Biochemist: What surface of the target does this binder cover? The target is a bacterial BrnT family toxin, and the binder is a 91-residue minibinder.

Target: MQLYEVIWKDRFIDKIEAKHGVSTDEVEEILFSKPHVRRAQKGHVRGEDLYAAYGRTGGGRYLIVFFIRKEQAAALPISTRDMTDSERKVYERQAEAG

Starting binder: MIRASDFASVPASVRIRSKEDLARRFQLLIDAAKRSGPSPEDLAELERVEREGAEARAEASSAEDLFEALLAIIDDDALPEVFYGSVRIVQ

The two are predicted to dock like this:
């Protein structure tokens, strides 16, 4: 998946920052640094499925960014979380193989 | 921790025509999560989400407006993904 833009809405910025102290810069870093992406759920609007992007920040945090795909390959992030230990280990094996 | 498997007894997807339908669906998911035997911390989070969701229902102008508000209220790692996939808002 190739993304060209990130769309932010204040209610989601506020949630993401409050939850784990994750900044919009960290989210964008992950989304534009070739994350491992899976489709998490089909959306209620055509072309607006929910995706999960797995990545590591420059500060060493292992995060999953949940985003809704929008038109023109834009992403609307709605949530983040830290990877579990299991997820991090799978992610690291995939990164080492590449 | 609240997991997608905690919602196995809830229908996978439901068509929603009103904010009242969406609120009912949201409450169903909260009730299922409460039945899963959550920790005291997870139960407190579910209760916060339930309270804030009721406030959002009162303020929302449409099902779509409520849907975005509920997505923003949910702080549990698994619940946003399950909730997002569980509704289809129709006109």
């Amino acid at each position: 998946m190739q993304l060209y833009e990130v769309i932010w809405k204040d209610r989601f910025i506020d949630k993401i920052e409050a939850k784990h102290g994750v900044s919009t810069d960290e989210v964008e870093e992950i989304l534009f640094s070739k994350p491992h992406v899976r489709r998490a759920q089909k959306g209620h609007v055509r072309g607006e499925d929910l995706y999960a992007a797995y990545g590591r920040t420059g500060g060493g945090r292992y995060l999953i960014v949940f985003f809704i795909r929008k038109e023109q390959a834009a992403a609307l992030p709605i949530s983040t979380r830290d990877m579990t230990d299991s997820e991090r280990k799978v992610y690291e094996r995939q990164a080492e193989a590449g | 921790m609240i997991r997608a498997s905690d919602f196995a007894s809830v229908p996978a997807s439901v068509r929603i025509r009103s904010k009242e339908d969406l609120a009912r669906r949201f409450q169903l998911l909260i009730d299922a999560a409460k039945r899963s035997g959550p920790s005291p911390e997870d139960l407190a989070e579910l209760e916060r989400v339930e309270r804030e969701g009721a406030e959002a229902r009162a303020e929302a102008s449409s099902a779509e407006d409520l849907f975005e508000a509920l997505l923003a209220i949910i702080d549990d790692d698994a619940l946003p993904e399950v909730f997002y996939g569980s509704v289809r808002i129709v006109q």

Structural biologist: It covers a largely basic surface: the target's helical R11, F12, K15 and K19, a sheet bearing R38, A40, L50 and I68, and a loop around H44. All the structures and binding effects here are computed predictions rather than measurements.

Biochemist: The first round swaps a binder loop residue, I74Y. What happens?

Structural biologist: It is predicted to diminish binding sharply. The backbone of I74 hydrogen-bonds to target K15, whereas the tyrosine variant cannot be placed reliably on the target. The starting sequence remains the working design, which each round builds on and is compared with.

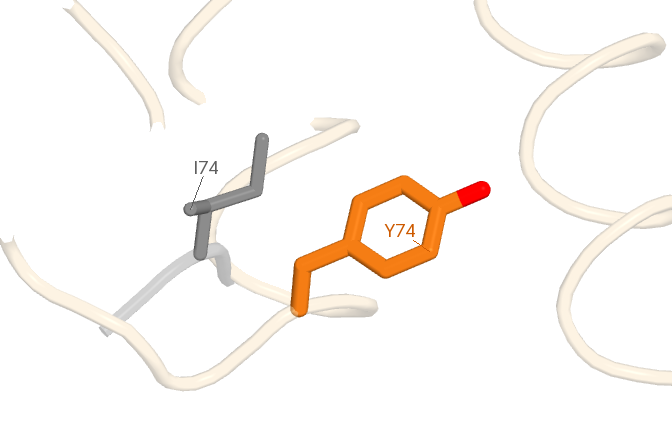
Close-up of I74Y, with the old side chain gray and the new one orange; target residues, blue in close-ups, are too distant to appear here. Here and below, any dashes link polar atoms that lie close in one sampled model; only those that persist from model to model count as bonds in the text.

Biochemist: And a smaller residue there, I74T?

Structural biologist: Predicted binding again diminishes greatly, with no dependable binding mode. The original backbone bond to target K15 doesn't explain a side-chain preference, but isoleucine may hold the loop in shape.

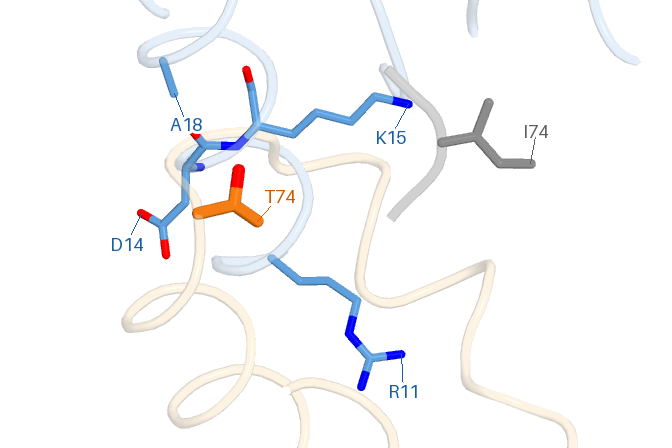
I74T laid onto the earlier pose, with target R11, D14, K15 and A18.

Biochemist: What about E64N, D65Q and F67Y together, in binder helix 3?

Structural biologist: They are predicted to diminish binding severely. Binder E64 and F67 originally rest against target H44, E64 with a hydrogen bond, while D65 grazes target R11. The variant's placement is uncertain. Removing two acids beside a basic surface could hurt, but this round cannot separate the swaps.

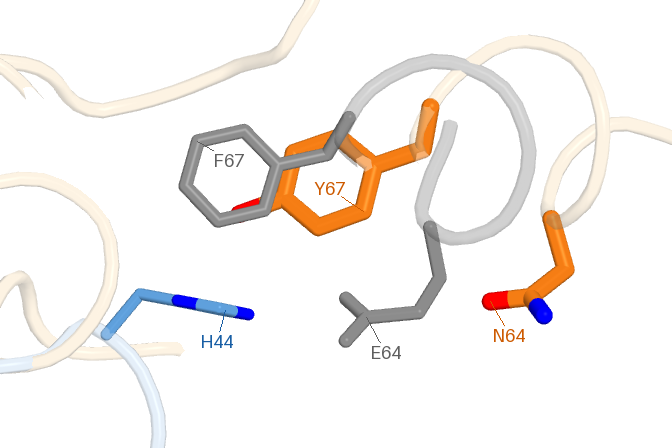
E64N and F67Y laid onto the earlier pose, with target H44.

Biochemist: How do R25H and S36N in helix 1 fare with E81Q in helix 4?

Structural biologist: The trio is predicted to boost binding greatly, and joins the working design. Neither helix 1 position makes lasting target contact, before or after. Binder E81 forms a salt bridge with target R38 and sits against A40, while Q81 only brushes target A40, Q41, L50 and F66. Binder R88 also gains contact with target H44. A neutral amide may suit that partly hydrophobic sheet better than a charge, though no single swap can take the credit.

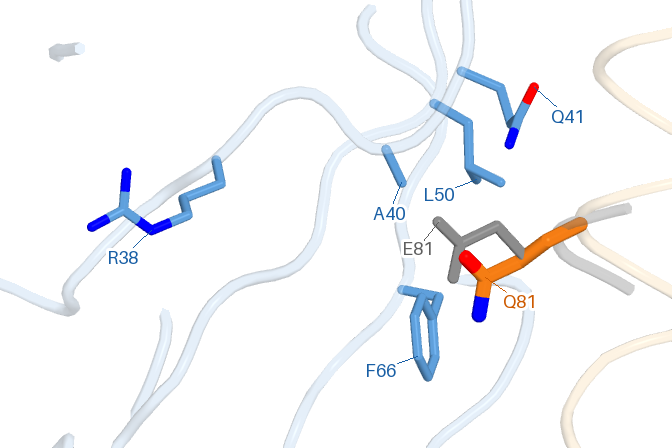
E81Q with target R38, A40, Q41, L50 and F66.

Biochemist: What does G85L do, further along helix 4?

Structural biologist: It strongly diminishes predicted binding. Glycine skims target Q41 and K42; leucine presses against both and adds a backbone hydrogen bond to target H44. Those extra contacts don't explain the loss. Perhaps the bulk strains the fit beside the target loop.

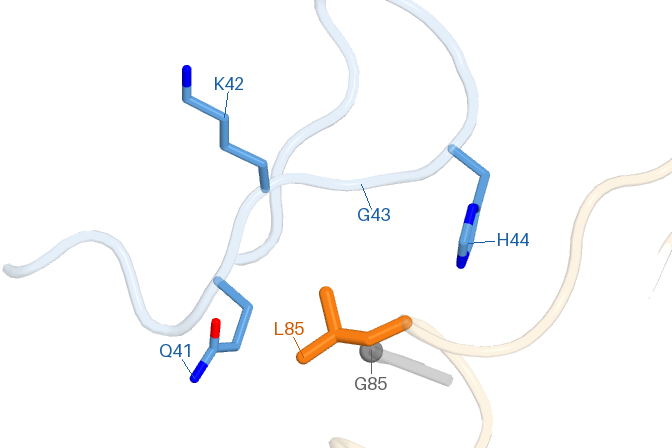
G85L with target Q41, K42, G43 and H44.

Biochemist: And its neighbor, with Y84S?

Structural biologist: Binding is predicted to diminish steeply. Binder Y84 nestles against target G43, L50 and I68 and hydrogen-bonds to the backbone of target E48. Serine manages only a glancing contact with target Q41. It keeps a hydroxyl, but presumably lacks the reach and the broad ring that this site rewards.

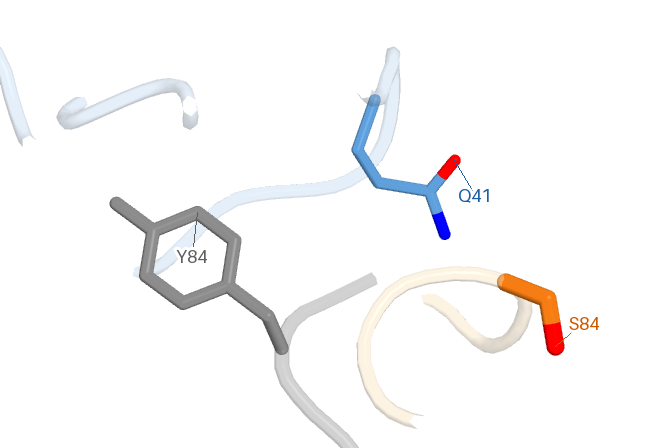
Y84S with target Q41, the old binder laid onto the new pose.

Biochemist: Back in helix 3, what comes of A72S?

Structural biologist: It is predicted to diminish binding. Both residues lie against target R11 and F12, and serine adds a backbone hydrogen bond to target K15. My inference is that a hydroxyl is costly to bury against the phenylalanine ring, where a methyl group sits comfortably.

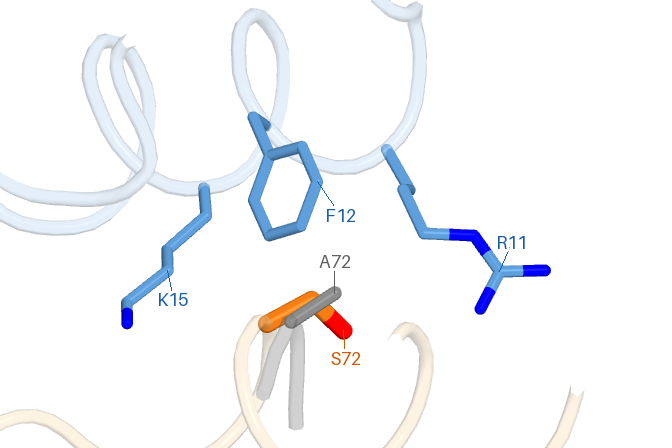
A72S with target R11, F12 and K15.

Biochemist: Suppose a round combines E64L, A72K and Y84N.

Structural biologist: Modelled binding diminishes greatly. The swaps replace the binder's hydrogen-bond partner for target H44, its methyl against target R11 and F12, and its ring against target L50 and I68. No trustworthy complex emerges. Given Y84S, losing the tyrosine could be enough, although a lysine near target R11 may also be repelled.

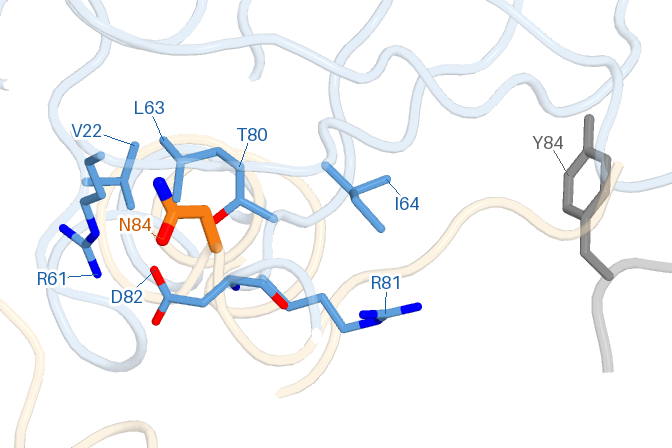
Y84N laid onto the earlier pose, with target V22, R61, L63, I64, T80, R81 and D82.

Biochemist: What about I89H, in the binder's second strand?

Structural biologist: That swap is predicted to diminish binding heavily. Isoleucine leans on target H44, whereas histidine only just reaches target R38 and A40. The binder shifts, so that its I16 meets target H44 and its R88 loses that contact. The hydrophobic side chain may help set the binder's position against the loop.

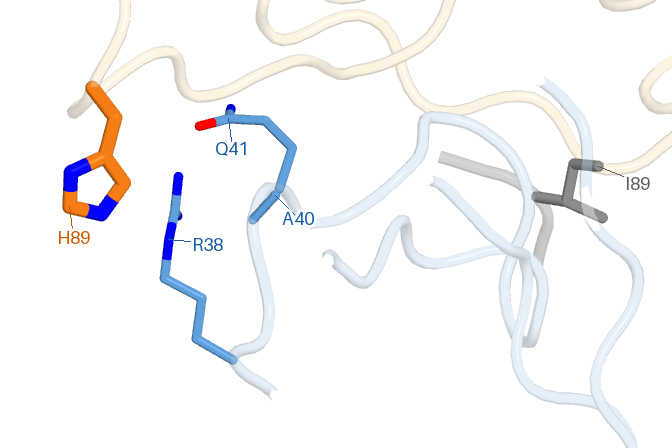
I89H with target R38, A40 and Q41, the old binder laid onto the new pose.

Biochemist: And V87N, in the same strand?

Structural biologist: Here too, predicted binding diminishes sharply. Valine has just a light touch on target H44, and asparagine has no consistent partner. The binder again moves its I16 onto target H44, and its Y84 loses target I68. A residue with little direct contact may still support the placement of others.

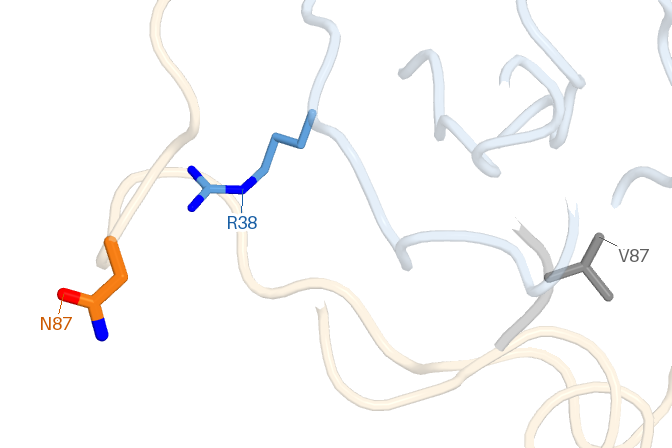
V87N with target R38, the old binder laid onto the new pose.

Biochemist: What does F67Y do by itself?

Structural biologist: It diminishes binding in the prediction. Phenylalanine lies against target H44, and tyrosine keeps no stable contact with the target. The added hydroxyl may need water or a polar partner, drawing the ring out of place.

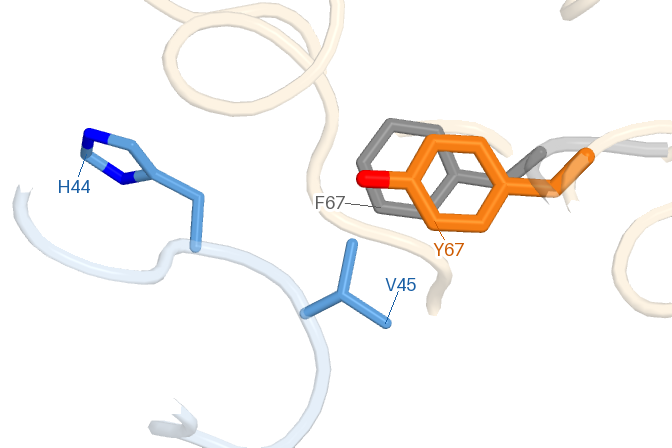
F67Y with target H44 and V45.

Biochemist: How about E64D, which shortens the side chain but keeps its charge?

Structural biologist: Predicted binding is essentially unchanged, and the working design keeps E64. The hydrogen bond to target H44 gives way to a faint contact, which suggests that this particular bond contributes little.

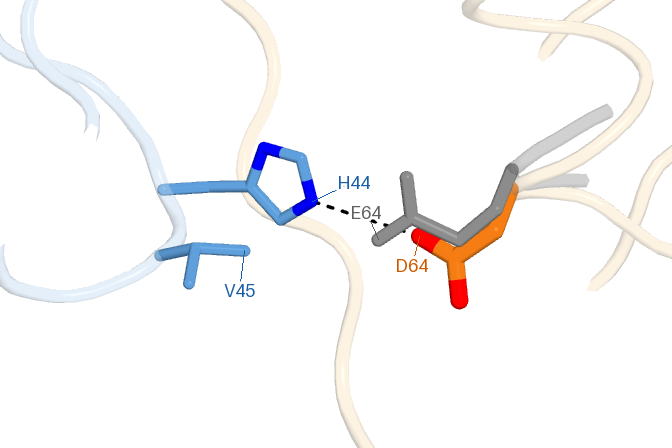
E64D with target H44 and V45.

Biochemist: What happens with L28A, in helix 1?

Structural biologist: It is predicted to boost binding, and is carried forward. Neither residue steadily touches the target, but binder E68 now settles against target R11, and the backbone of binder G85 hydrogen-bonds to target H44. The effect seems indirect, possibly through a small adjustment in the binder's own packing.

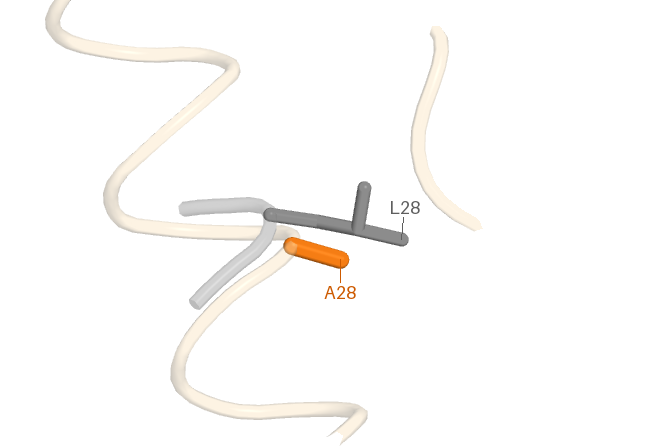
L28A, with no target residue near enough to be drawn.

Biochemist: And P80L, in helix 4?

Structural biologist: A boost in binding is predicted, so L80 enters the working design. Proline has no persistent target contact, while leucine reaches target I78. Binder D77 also gains contact with target F66, binder Q81 with target Q41, and binder Y84 with target D49. Leucine is a natural partner for an isoleucine on the sheet, and removing proline may also let the helix seat more closely.

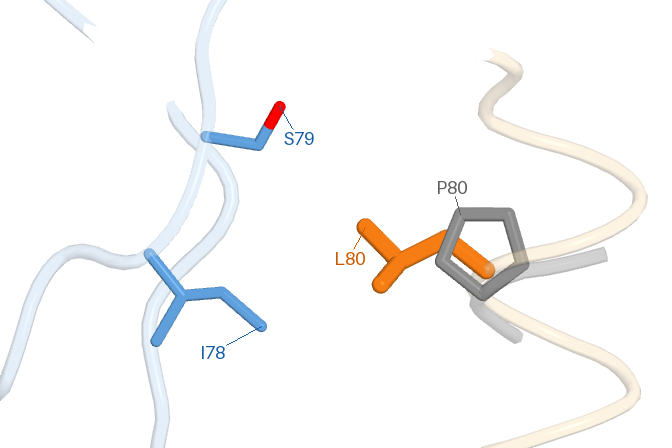
P80L with target I78 and S79.

Biochemist: Returning to the binder loop, what does I74Q give?

Structural biologist: Binding is expected to diminish drastically. Where isoleucine offers its backbone to target K15, glutamine leaves the whole arrangement in doubt. Aromatic, small polar and longer polar replacements all fare badly, which points to a structural need for isoleucine's shape and hydrophobicity.

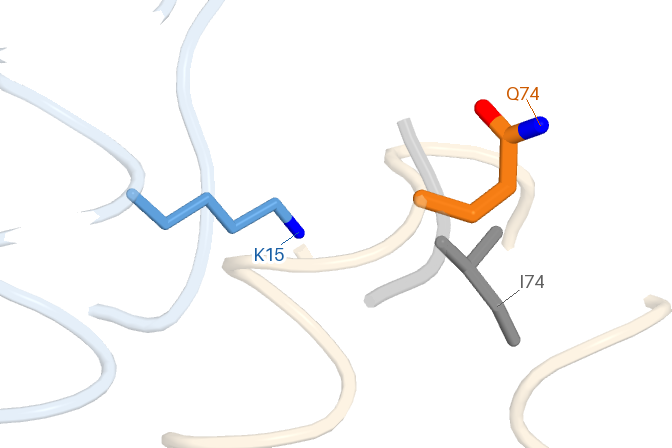
I74Q laid onto the earlier pose, with target K15.

Biochemist: What about A69L, L71Q and D77S in one round?

Structural biologist: Together they greatly diminish predicted binding. In the working design, binder A69 grazes target R11, and binder L71 covers target F12 and bonds through its backbone to target K15. Binder D77 lies against target F66 and forms a salt bridge with target R81. The variant has no reliable placement. Losing either the hydrophobic contact or the charge pair could be responsible, as could the added bulk at 69.

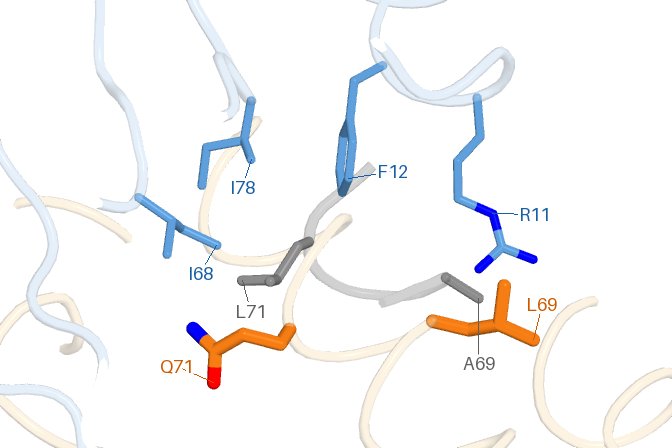
L71Q and A69L laid onto the earlier pose, with target R11, F12, I68 and I78.

Biochemist: And A72S combined with Q81V and G85S?

Structural biologist: That set is predicted to diminish binding by a wide margin. The binder shifts. Its residue 72 loses target F12 and scarcely reaches R11, its residue 81 trades target A40 and Q41 for F66, and its residue 85 loses light contacts with target Q41, K42 and H44. The salt bridge from binder D65 to target R11 also goes. A72S is unfavorable alone in an earlier design, but its share here is unclear.

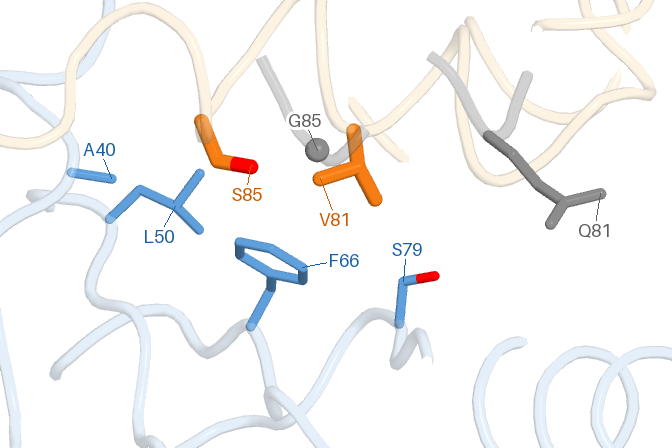
Q81V and G85S with target A40, L50, F66 and S79, the old binder laid onto the new pose.

Biochemist: Then what does Q81V do alone?

Structural biologist: It is enough to diminish predicted binding severely. Glutamine fits against target A40 and Q41, while the valine variant finds no convincing position. Valine is shorter, lacks the amide and is less at home in a helix, and any of those differences might matter.

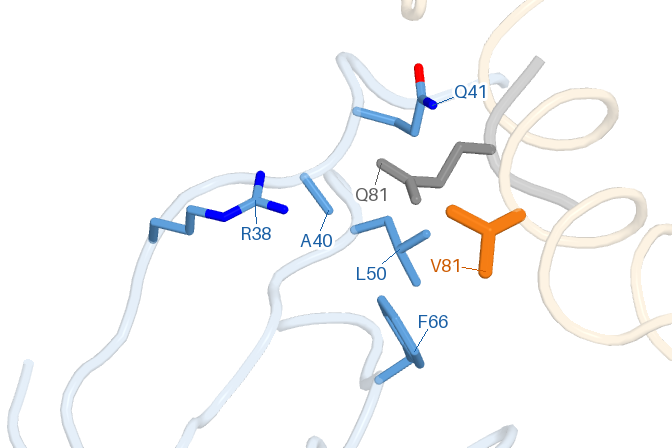
Q81V with target R38, A40, Q41, L50 and F66.

Biochemist: What is the effect of E64W?

Structural biologist: Tryptophan is predicted to diminish binding. In the working design, E64 now forms a salt bridge with target R46. The new ring rests on target V45 and R46 instead, while binder E68 loses its salt bridge to target R11 and binder Y84 loses target G43 and D49. Since aspartate is tolerated, negative charge may matter more here than contact area.

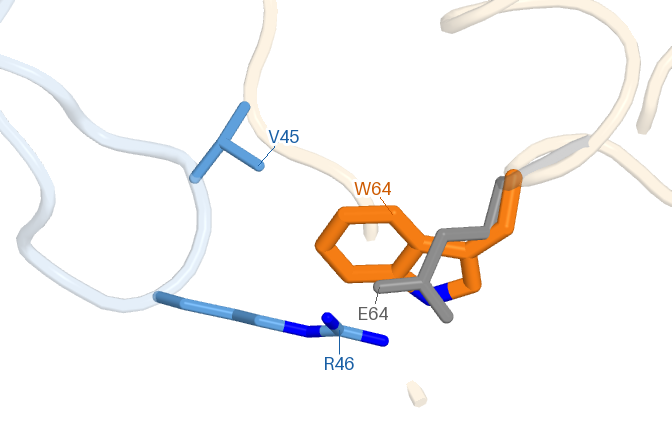
E64W with target V45 and R46.

Biochemist: Which design comes out best overall?

Structural biologist: The one carrying R25H, L28A, S36N, P80L and E81Q. Together these swaps are predicted to boost binding greatly over the start, and the interface is modelled with confidence.

Final binder: MIRASDFASVPASVRIRSKEDLARHFQALIDAAKRNGPSPEDLAELERVEREGAEARAEASSAEDLFEALLAIIDDDALLQVFYGSVRIVQ

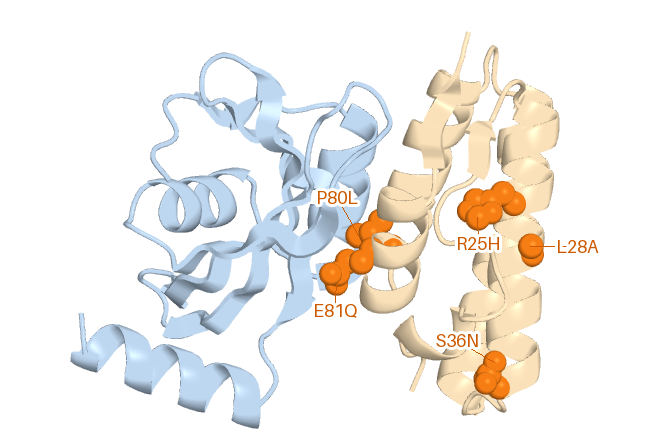
The whole final complex, with the target pale blue, the binder pale orange and the side chains that differ from the start as orange spheres.

Biochemist: So what does this target want from a binder?

Structural biologist: The predictions favor acidic side chains around well-fitted hydrophobic contacts. Binder E64 pairs with target R46, D65 with target R11, E68 with target K9 and R11, D75 with target K19, and D77 with target R81, though most of these acids are never swapped alone. Binder L71 and the small A72 cover target F12, while binder F67 and I89 meet target V45 and binder R88 meets target H44.

Along the target's sheet, the predictions favor leucine at binder position 80, glutamine over valine at 81, and tyrosine at 84, which supplies both a ring and a hydrogen bond. They also favor keeping binder I74, G85 and V87, and alanine at 28, although these make little or no side-chain contact with the target. They disfavor more polar residues at binder positions 67, 72, 74, 87 and 89, a small residue at 84, and bulk at 64 or 85, even where that bulk adds contacts.